Minibinder mutations against a Chloroflexota DUF7662 domain-containing protein

The starting design is a 94-residue minibinder that rests mainly its second helix on the target, with further contacts from its fourth and fifth. The target is a DUF7662 domain-containing protein from Chloroflexota, possibly just one domain of it.

Target sequence: MLMAKYRPLAKFLEDSARTEGTVILSFAQIEDVTGTALPASARAYRSWWGNDSYHVQAVAWRAAGWRVFKVDMGRQVVTFIRAS

Starting design: SVKEDIEELLKVVKEYNPNVSEEVVEKLHIGQDLFLESVKDNEELKKLFREAFKKMVKKGKLDEAFELVVKAQQAEEEEDIKKFLKKALKIANN

The two are predicted to dock like this:
Amino acid sequence: MLMAKYRPLAKFLEDSARTEGTVILSFAQIEDVTGTALPASARAYRSWWGNDSYHVQAVAWRAAGWRVFKVDMGRQVVTFIRAS
Amino acid sequence: SVKEDIEELLKVVKEYNPNVSEEVVEKLHIGQDLFLESVKDNEELKKLFREAFKKMVKKGKLDEAFELVVKAQQAEEEEDIKKFLKKALKIANN
Repeated sequence: MLMAKYRPLAKFLEDSARTEGTVILSFAQIEDVTGTALPASARAYRSWWGNDSYHVQAVAWRAAGWRVFKVDMGRQVVTFIRAS
Repeated sequence: SVKEDIEELLKVVKEYNPNVSEEVVEKLHIGQDLFLESVKDNEELKKLFREAFKKMVKKGKLDEAFELVVKAQQAEEEEDIKKFLKKALKIANN
């Protein structure tokens, strides 16, 4: 269901943790990883990319051991860092 | 459309809660978008969600409407969402 939609992103980040402390992805690259379009709010609101537990996508990347460090809404690029 | 459904729901929120903060509206928008896009092909779930949410807001229960959004996006199965929304609508009708 909705939780499963972001599991591929979590998997990608988990795999990246073996060699990287920072991962930079465009919104399009995230859509390629998940196999589905991001909702319109992901491109409308900076807070969509917040690390809050309210959002299923944030639960997914935080469970993978990562957090959003910054997002560039104009260039549509997000920077993840390892949470630990 | 999901966009039109969200505009309707947020309009009701602002009508019944004219002092609502932008932060709350934005969180509701994001959560509604996540949920409604995930079930966009299921008219029954969309209708149940919209009805339950609007009734909670109209009865002065914005906090419960917010929790509806949070819980709806967390469900793992559509049948679990359906049961949850039907229960929420029964409570909102009473």

The second helix meets target Ala40, Ser41, Tyr45, Ser47 and Trp48, and joins the fourth around target Tyr54 to Val56. All structures and effects on binding are computed rather than measured. Each candidate mutates the incumbent, the best binder so far, and its mutations carry forward only if predicted binding improves.

1. Isoleucine in place of Gln73 removes a hydrogen bond to the backbone of target Val56. Predicted binding is reduced, and the candidate cannot be placed reliably. The target backbone probably needs a polar partner here.

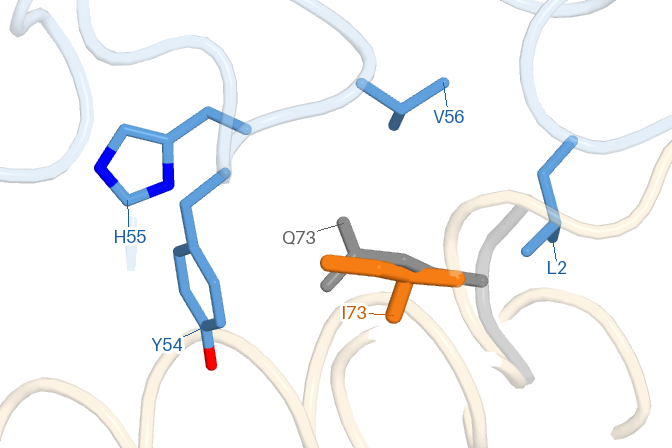
Isoleucine (orange) in place of Gln73 (gray), with target Leu2, Tyr54, His55 and Val56 in blue. In every panel, a dashed line is a polar contact in that particular model; the text follows the consensus of the predictions, so the two can differ.

2. Leucine goes in place of Glu26, which lies against target Tyr45 and hydrogen-bonds to target Ser47. Predicted binding is greatly reduced, leaving the binder's position uncertain. Leucine could cover a ring but cannot accept a serine's hydrogen bond, which may be the costly loss.

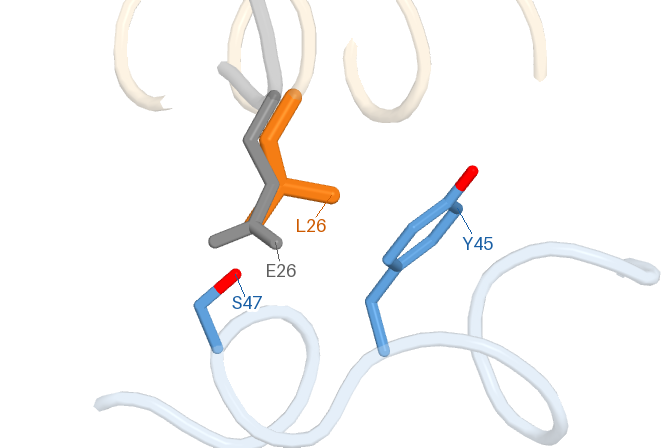
Leucine in place of Glu26, beside target Tyr45 and Ser47.

3. This candidate has serine in place of Asp33, which hydrogen-bonds to target Ser41 and the backbone of target Ala40 and Ser41. The result is sharply reduced predicted binding, with no dependable pose. Those target residues begin a helix, whose exposed amides likely suit a carboxylate better than a short, neutral side chain.

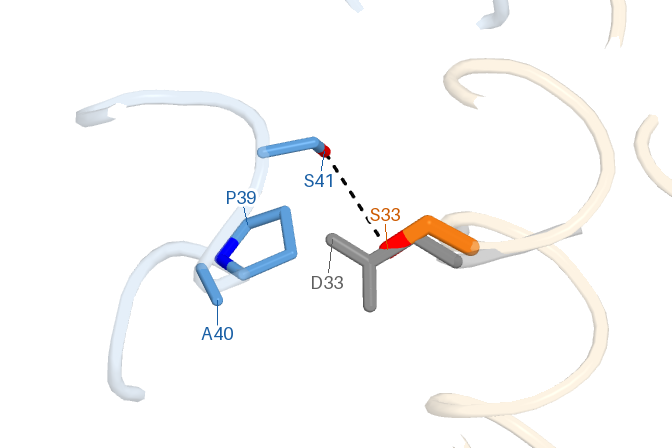
Serine in place of Asp33, with target Pro39, Ala40 and Ser41.

4. Histidine in place of Lys27, which rests on target Tyr54, comes with glutamate in place of Asp33, the partner of target Ala40 and Ser41. Predicted binding is improved, and both carry forward. His27 hydrogen-bonds to target His55, while Glu33 keeps aspartate's hydrogen bonds and packs against target Pro39 and Ala40. Binder Leu34 loses target Trp48. Either mutation, or both, could account for the gain.

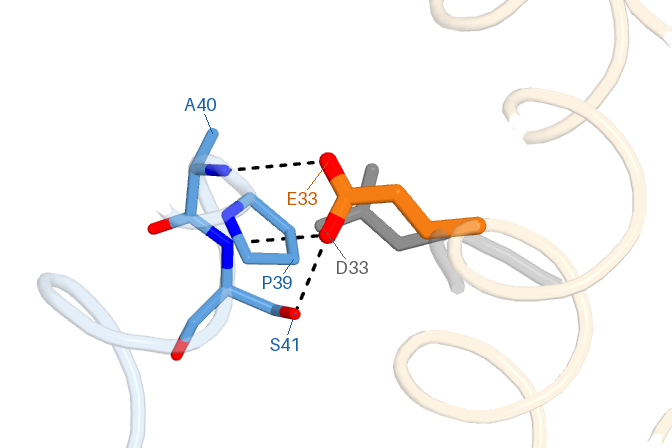
Glutamate in place of Asp33, with target Pro39, Ala40 and Ser41.

5. Arginines go in place of Glu76 and Glu77, loop residues that graze target Met1. Predicted binding is reduced. Both arginines remain peripheral, but binder Leu34 and Gln73 lose contact with target His55, among other shifts. The charge reversal may act indirectly.

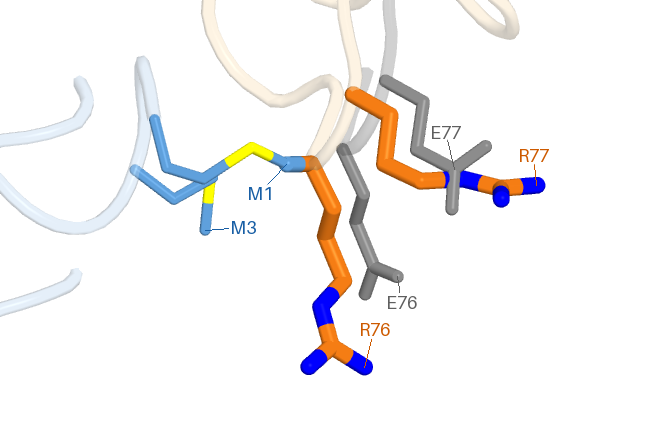
Arginines in place of Glu76 and Glu77, near target Met1 and Met3.

6. Phenylalanine goes in place of Gln74, which has no lasting target contact. With predicted binding improved, this becomes the incumbent. Phe74 nestles against target Met3, His55, Val56 and Val59, probably burying a largely nonpolar patch that glutamine leaves unused. Binder His27 and Gln73 also gain contacts with target Tyr54.

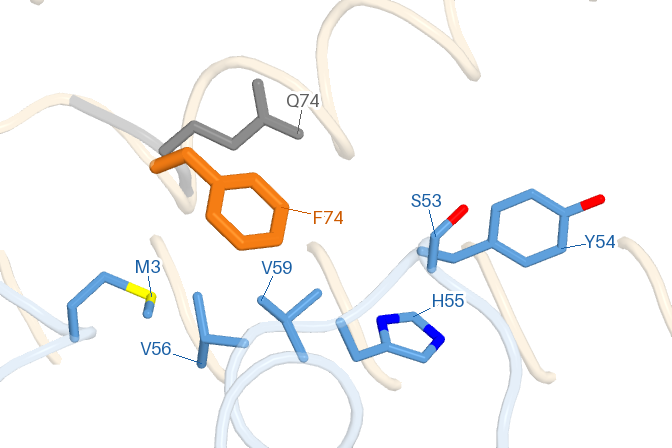
Phenylalanine in place of Gln74, with target Met3, His55, Val56 and Val59.

7. Lysine in place of Glu23 alters a second-helix position with no regular target partner. Predicted binding is essentially unchanged, so the incumbent stays. Lys23 hydrogen-bonds to target Ser47, but binder Gln73 and Phe74 lose contacts with target His55, perhaps cancelling the benefit.

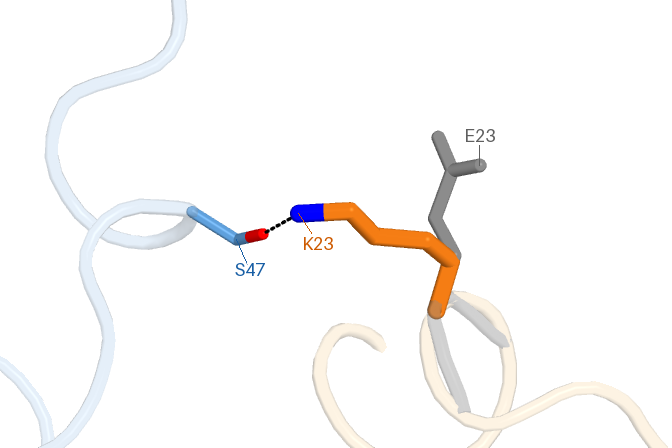
Lysine in place of Glu23, near target Ser47.

8. Serine stands in place of Leu34, which leans on target His55. Here predicted binding is reduced. Ser34 only brushes target Leu2 and Val56, and binder Gln73 loses hydrogen bonds to target His55 and Val56. Leucine's bulk plausibly supports these neighboring contacts.

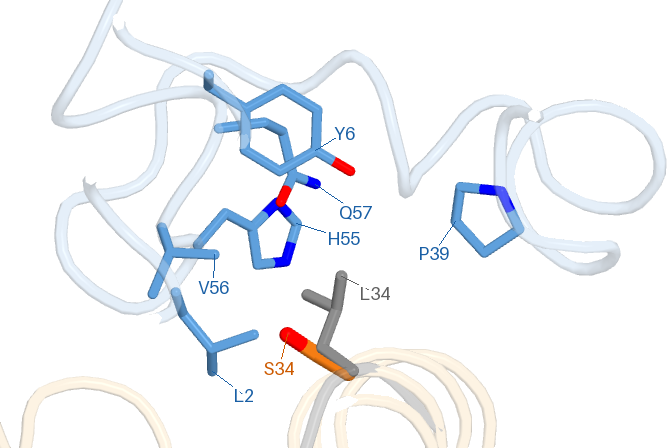
Serine in place of Leu34, with target Leu2, His55 and Val56.

9. Valine in place of Ile30 shortens a side chain seated among target Tyr45, Ser47, Trp48 and His55. Predicted binding is greatly reduced. Of these partners, Val30 retains only Trp48 and His55, suggesting that the pocket needs isoleucine's extra carbon to fill it.

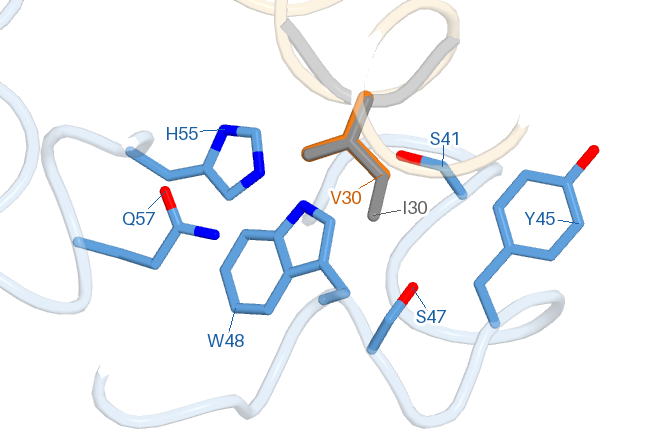
Valine in place of Ile30, among target Tyr45, Ser47, Trp48 and His55.

10. Tyrosine in place of Glu26, which contacts target Tyr45 and Ser47, accompanies valine in place of Glu33, which contacts target Pro39 and Ser41. Together they leave predicted binding much reduced and the pose unresolved. Losing the carboxylates' hydrogen bonds is a likely cause, though each mutation's share is unknown.

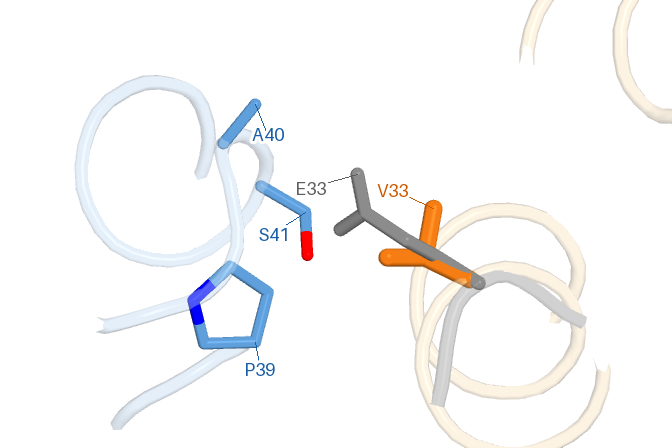
Valine in place of Glu33, overlaid on the incumbent's pose by target Pro39, Ala40 and Ser41.

11. Arginine goes in place of Glu33, which touches target Pro39 and hydrogen-bonds to target Ser41. Predicted binding is strongly reduced, and no reliable arrangement emerges. A positively charged hydrogen-bond donor probably suits the helix's exposed amides poorly, since they are donors too.

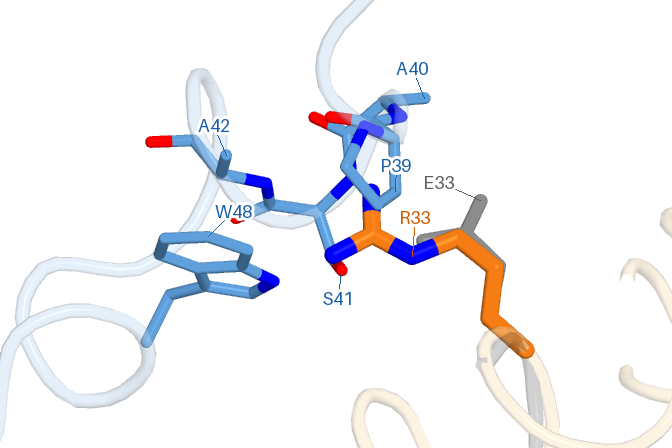
Arginine in place of Glu33, overlaid on the incumbent's pose by target Pro39 to Ala42 and Trp48.

12. Arginine in place of Glu26 and glutamine in place of Glu33 change the hydrogen-bond partners of target Ser47 and Ser41, respectively. The pair gives greatly reduced predicted binding and an uncertain placement. Glutamine keeps glutamate's shape without its charge, which may matter, but Arg26 alone could explain the loss.

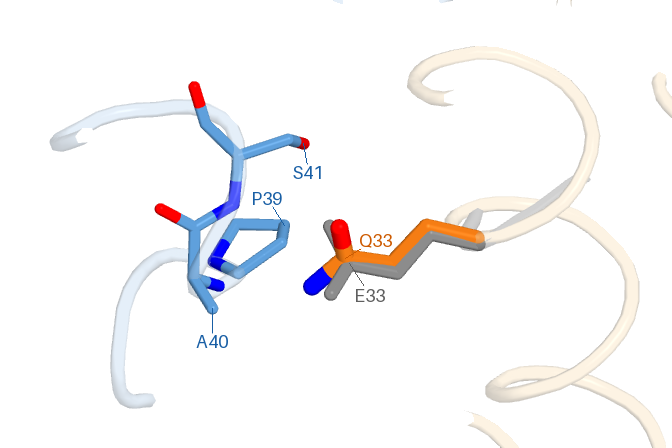
Glutamine in place of Glu33, overlaid on the incumbent's pose by target Pro39, Ala40 and Ser41.

13. Tyrosine goes in place of Asn17, a loop residue without persistent target contact. Predicted binding is improved, and Tyr17 joins the incumbent. It also stays off the interface, although binder Gln73 now packs against target His55. The contacts do not clearly explain the gain.

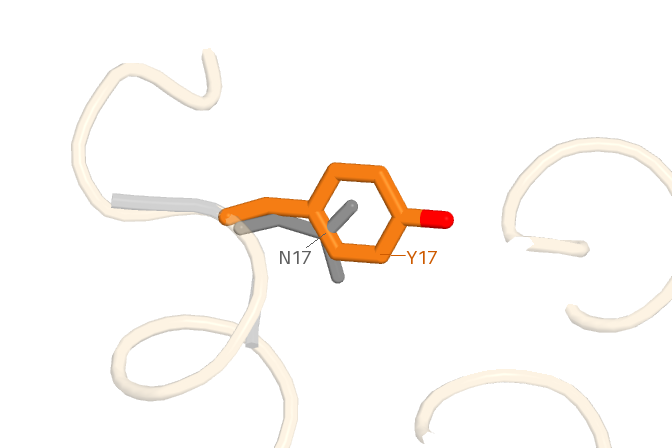
Tyrosine in place of Asn17, with no target residue close enough to show.

14. Tryptophan goes in place of His29, which packs and hydrogen-bonds with target Tyr45, and phenylalanine in place of Val39, which skims target Met1. Predicted binding is sharply reduced. Trp29 keeps the packing without the hydrogen bond, Phe39 presses on target Met1, and binder Gln73 and Phe74 stop packing against target His55. The missing bond or either larger ring could be responsible.

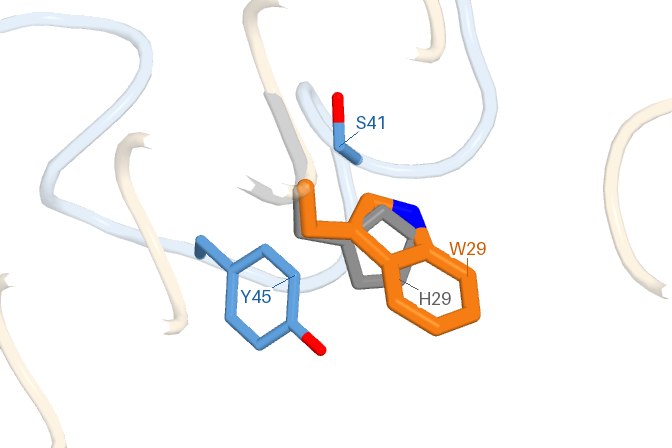
Tryptophan in place of His29, with target Ser41 and Tyr45.

15. Isoleucine stands in place of Leu28, which has no consistent target contact. The outcome is reduced predicted binding. Ile28 has none either, so the contacts offer no explanation; branching near the backbone may suit the helix less well.

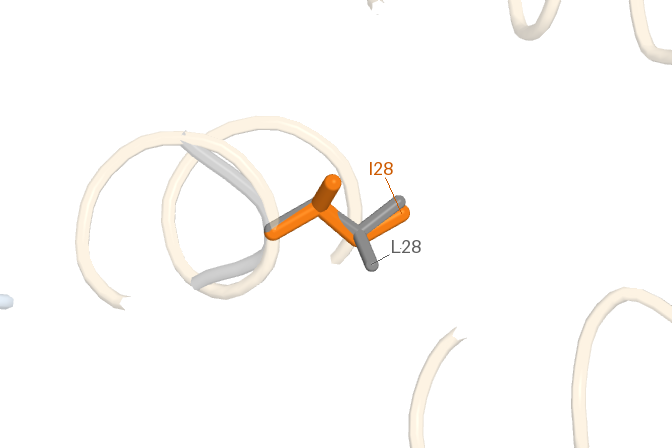
Isoleucine in place of Leu28, with no target residue close enough to show.

16. Leucine in place of Gly31, which lightly touches target His55, is paired with tyrosine in place of Glu76, which grazes target Met1. Predicted binding is greatly reduced, with no trustworthy pose. Leucine may crowd target His55, but Tyr76 cannot be ruled out.

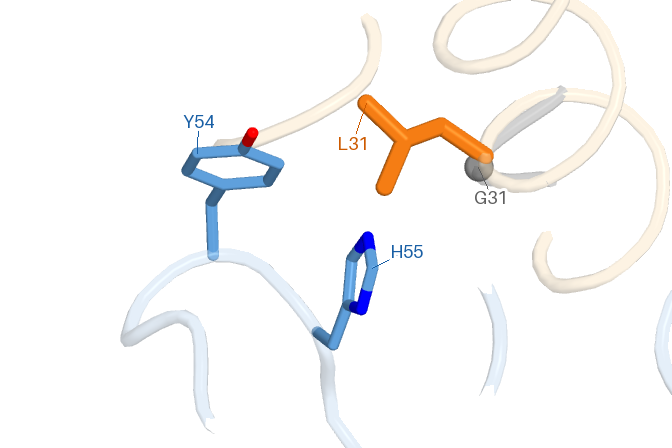
Leucine in place of Gly31, beside target Tyr54 and His55.

17. Tyrosine goes in place of Phe35, which brushes target Leu2, and arginine in place of Phe74, which covers target Met3, His55, Val56 and Val59. For this pair, predicted binding is reduced. Tyr35 remains marginal, while Arg74 hydrogen-bonds to the backbone of target Ser53 and Tyr54. These bonds may not repay the lost nonpolar packing, though neither mutation is tested alone.

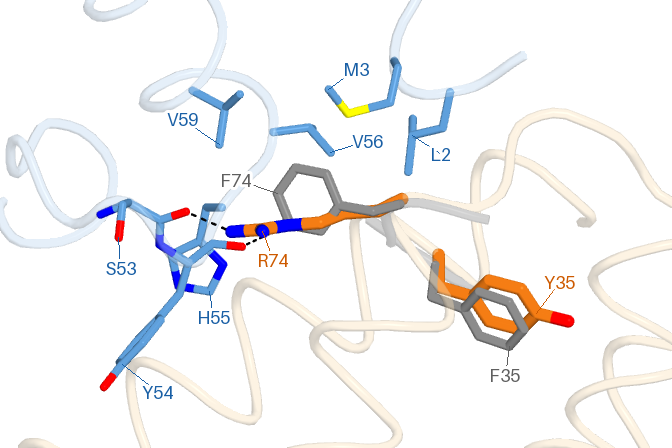
Arginine in place of Phe74 and tyrosine in place of Phe35, with target Leu2, Met3, Ser53 to Val56, and Val59.

18. Lysine in place of Glu23, which still lacks a regular target partner, is now tried with binder Tyr17 present. Predicted binding is reduced. Lys23 again hydrogen-bonds to target Ser47, while binder His27 and Gln73 lose packing against target His55. Disturbance around that histidine may explain why the added bond helps in neither background.

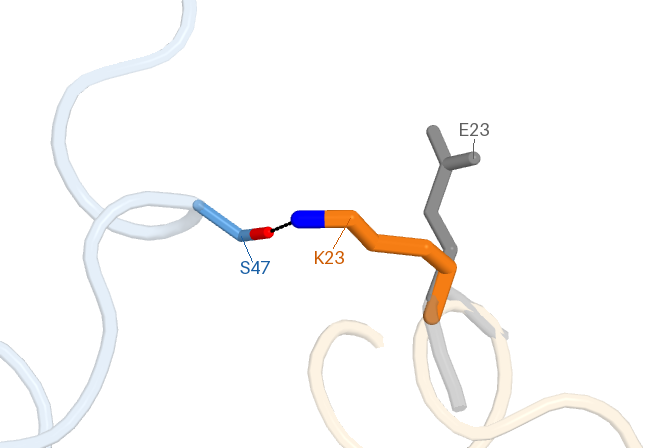
Lysine in place of Glu23, beside target Ser47.

The best design is candidate 13, carrying Tyr17, His27, Glu33 and Phe74. Its predicted binding is greatly improved over the start, and its interface is modelled with confidence.

Final design: SVKEDIEELLKVVKEYYPNVSEEVVEHLHIGQELFLESVKDNEELKKLFREAFKKMVKKGKLDEAFELVVKAQFAEEEEDIKKFLKKALKIANN

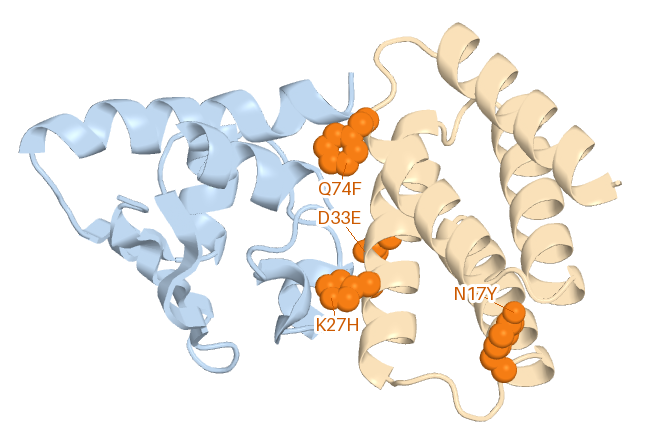
The final complex, with the target pale blue, the binder pale orange and side chains that differ from the start as orange spheres.

On the binder's second helix, the predictions favor acidic side chains at 26, facing target Tyr45 and Ser47, and at 33, facing the helix start around target Ser41. Between them, they prefer isoleucine to the smaller valine at 30. They also favor keeping His29 against target Tyr45 and Leu34 against target His55. His27 hydrogen-bonds to target Asp52 and His55 in the final model, though its benefit is never separated from that of Glu33.

On the fourth helix, the predictions favor polar Gln73 against the target backbone and aromatic Phe74 over target Met3, Val56 and Val59. Binder Phe66 and Val70 cover target Tyr54 but are untested, and Tyr17 helps from its loop for unclear reasons. The predictions argue against removing either acid, shrinking binder positions 30 or 34, putting arginines at both 76 and 77, or trading contacts around target His55 for an outlying hydrogen bond. Extra bulk at binder positions 29, 31 and 39 is suspect, though only on the evidence of paired mutations.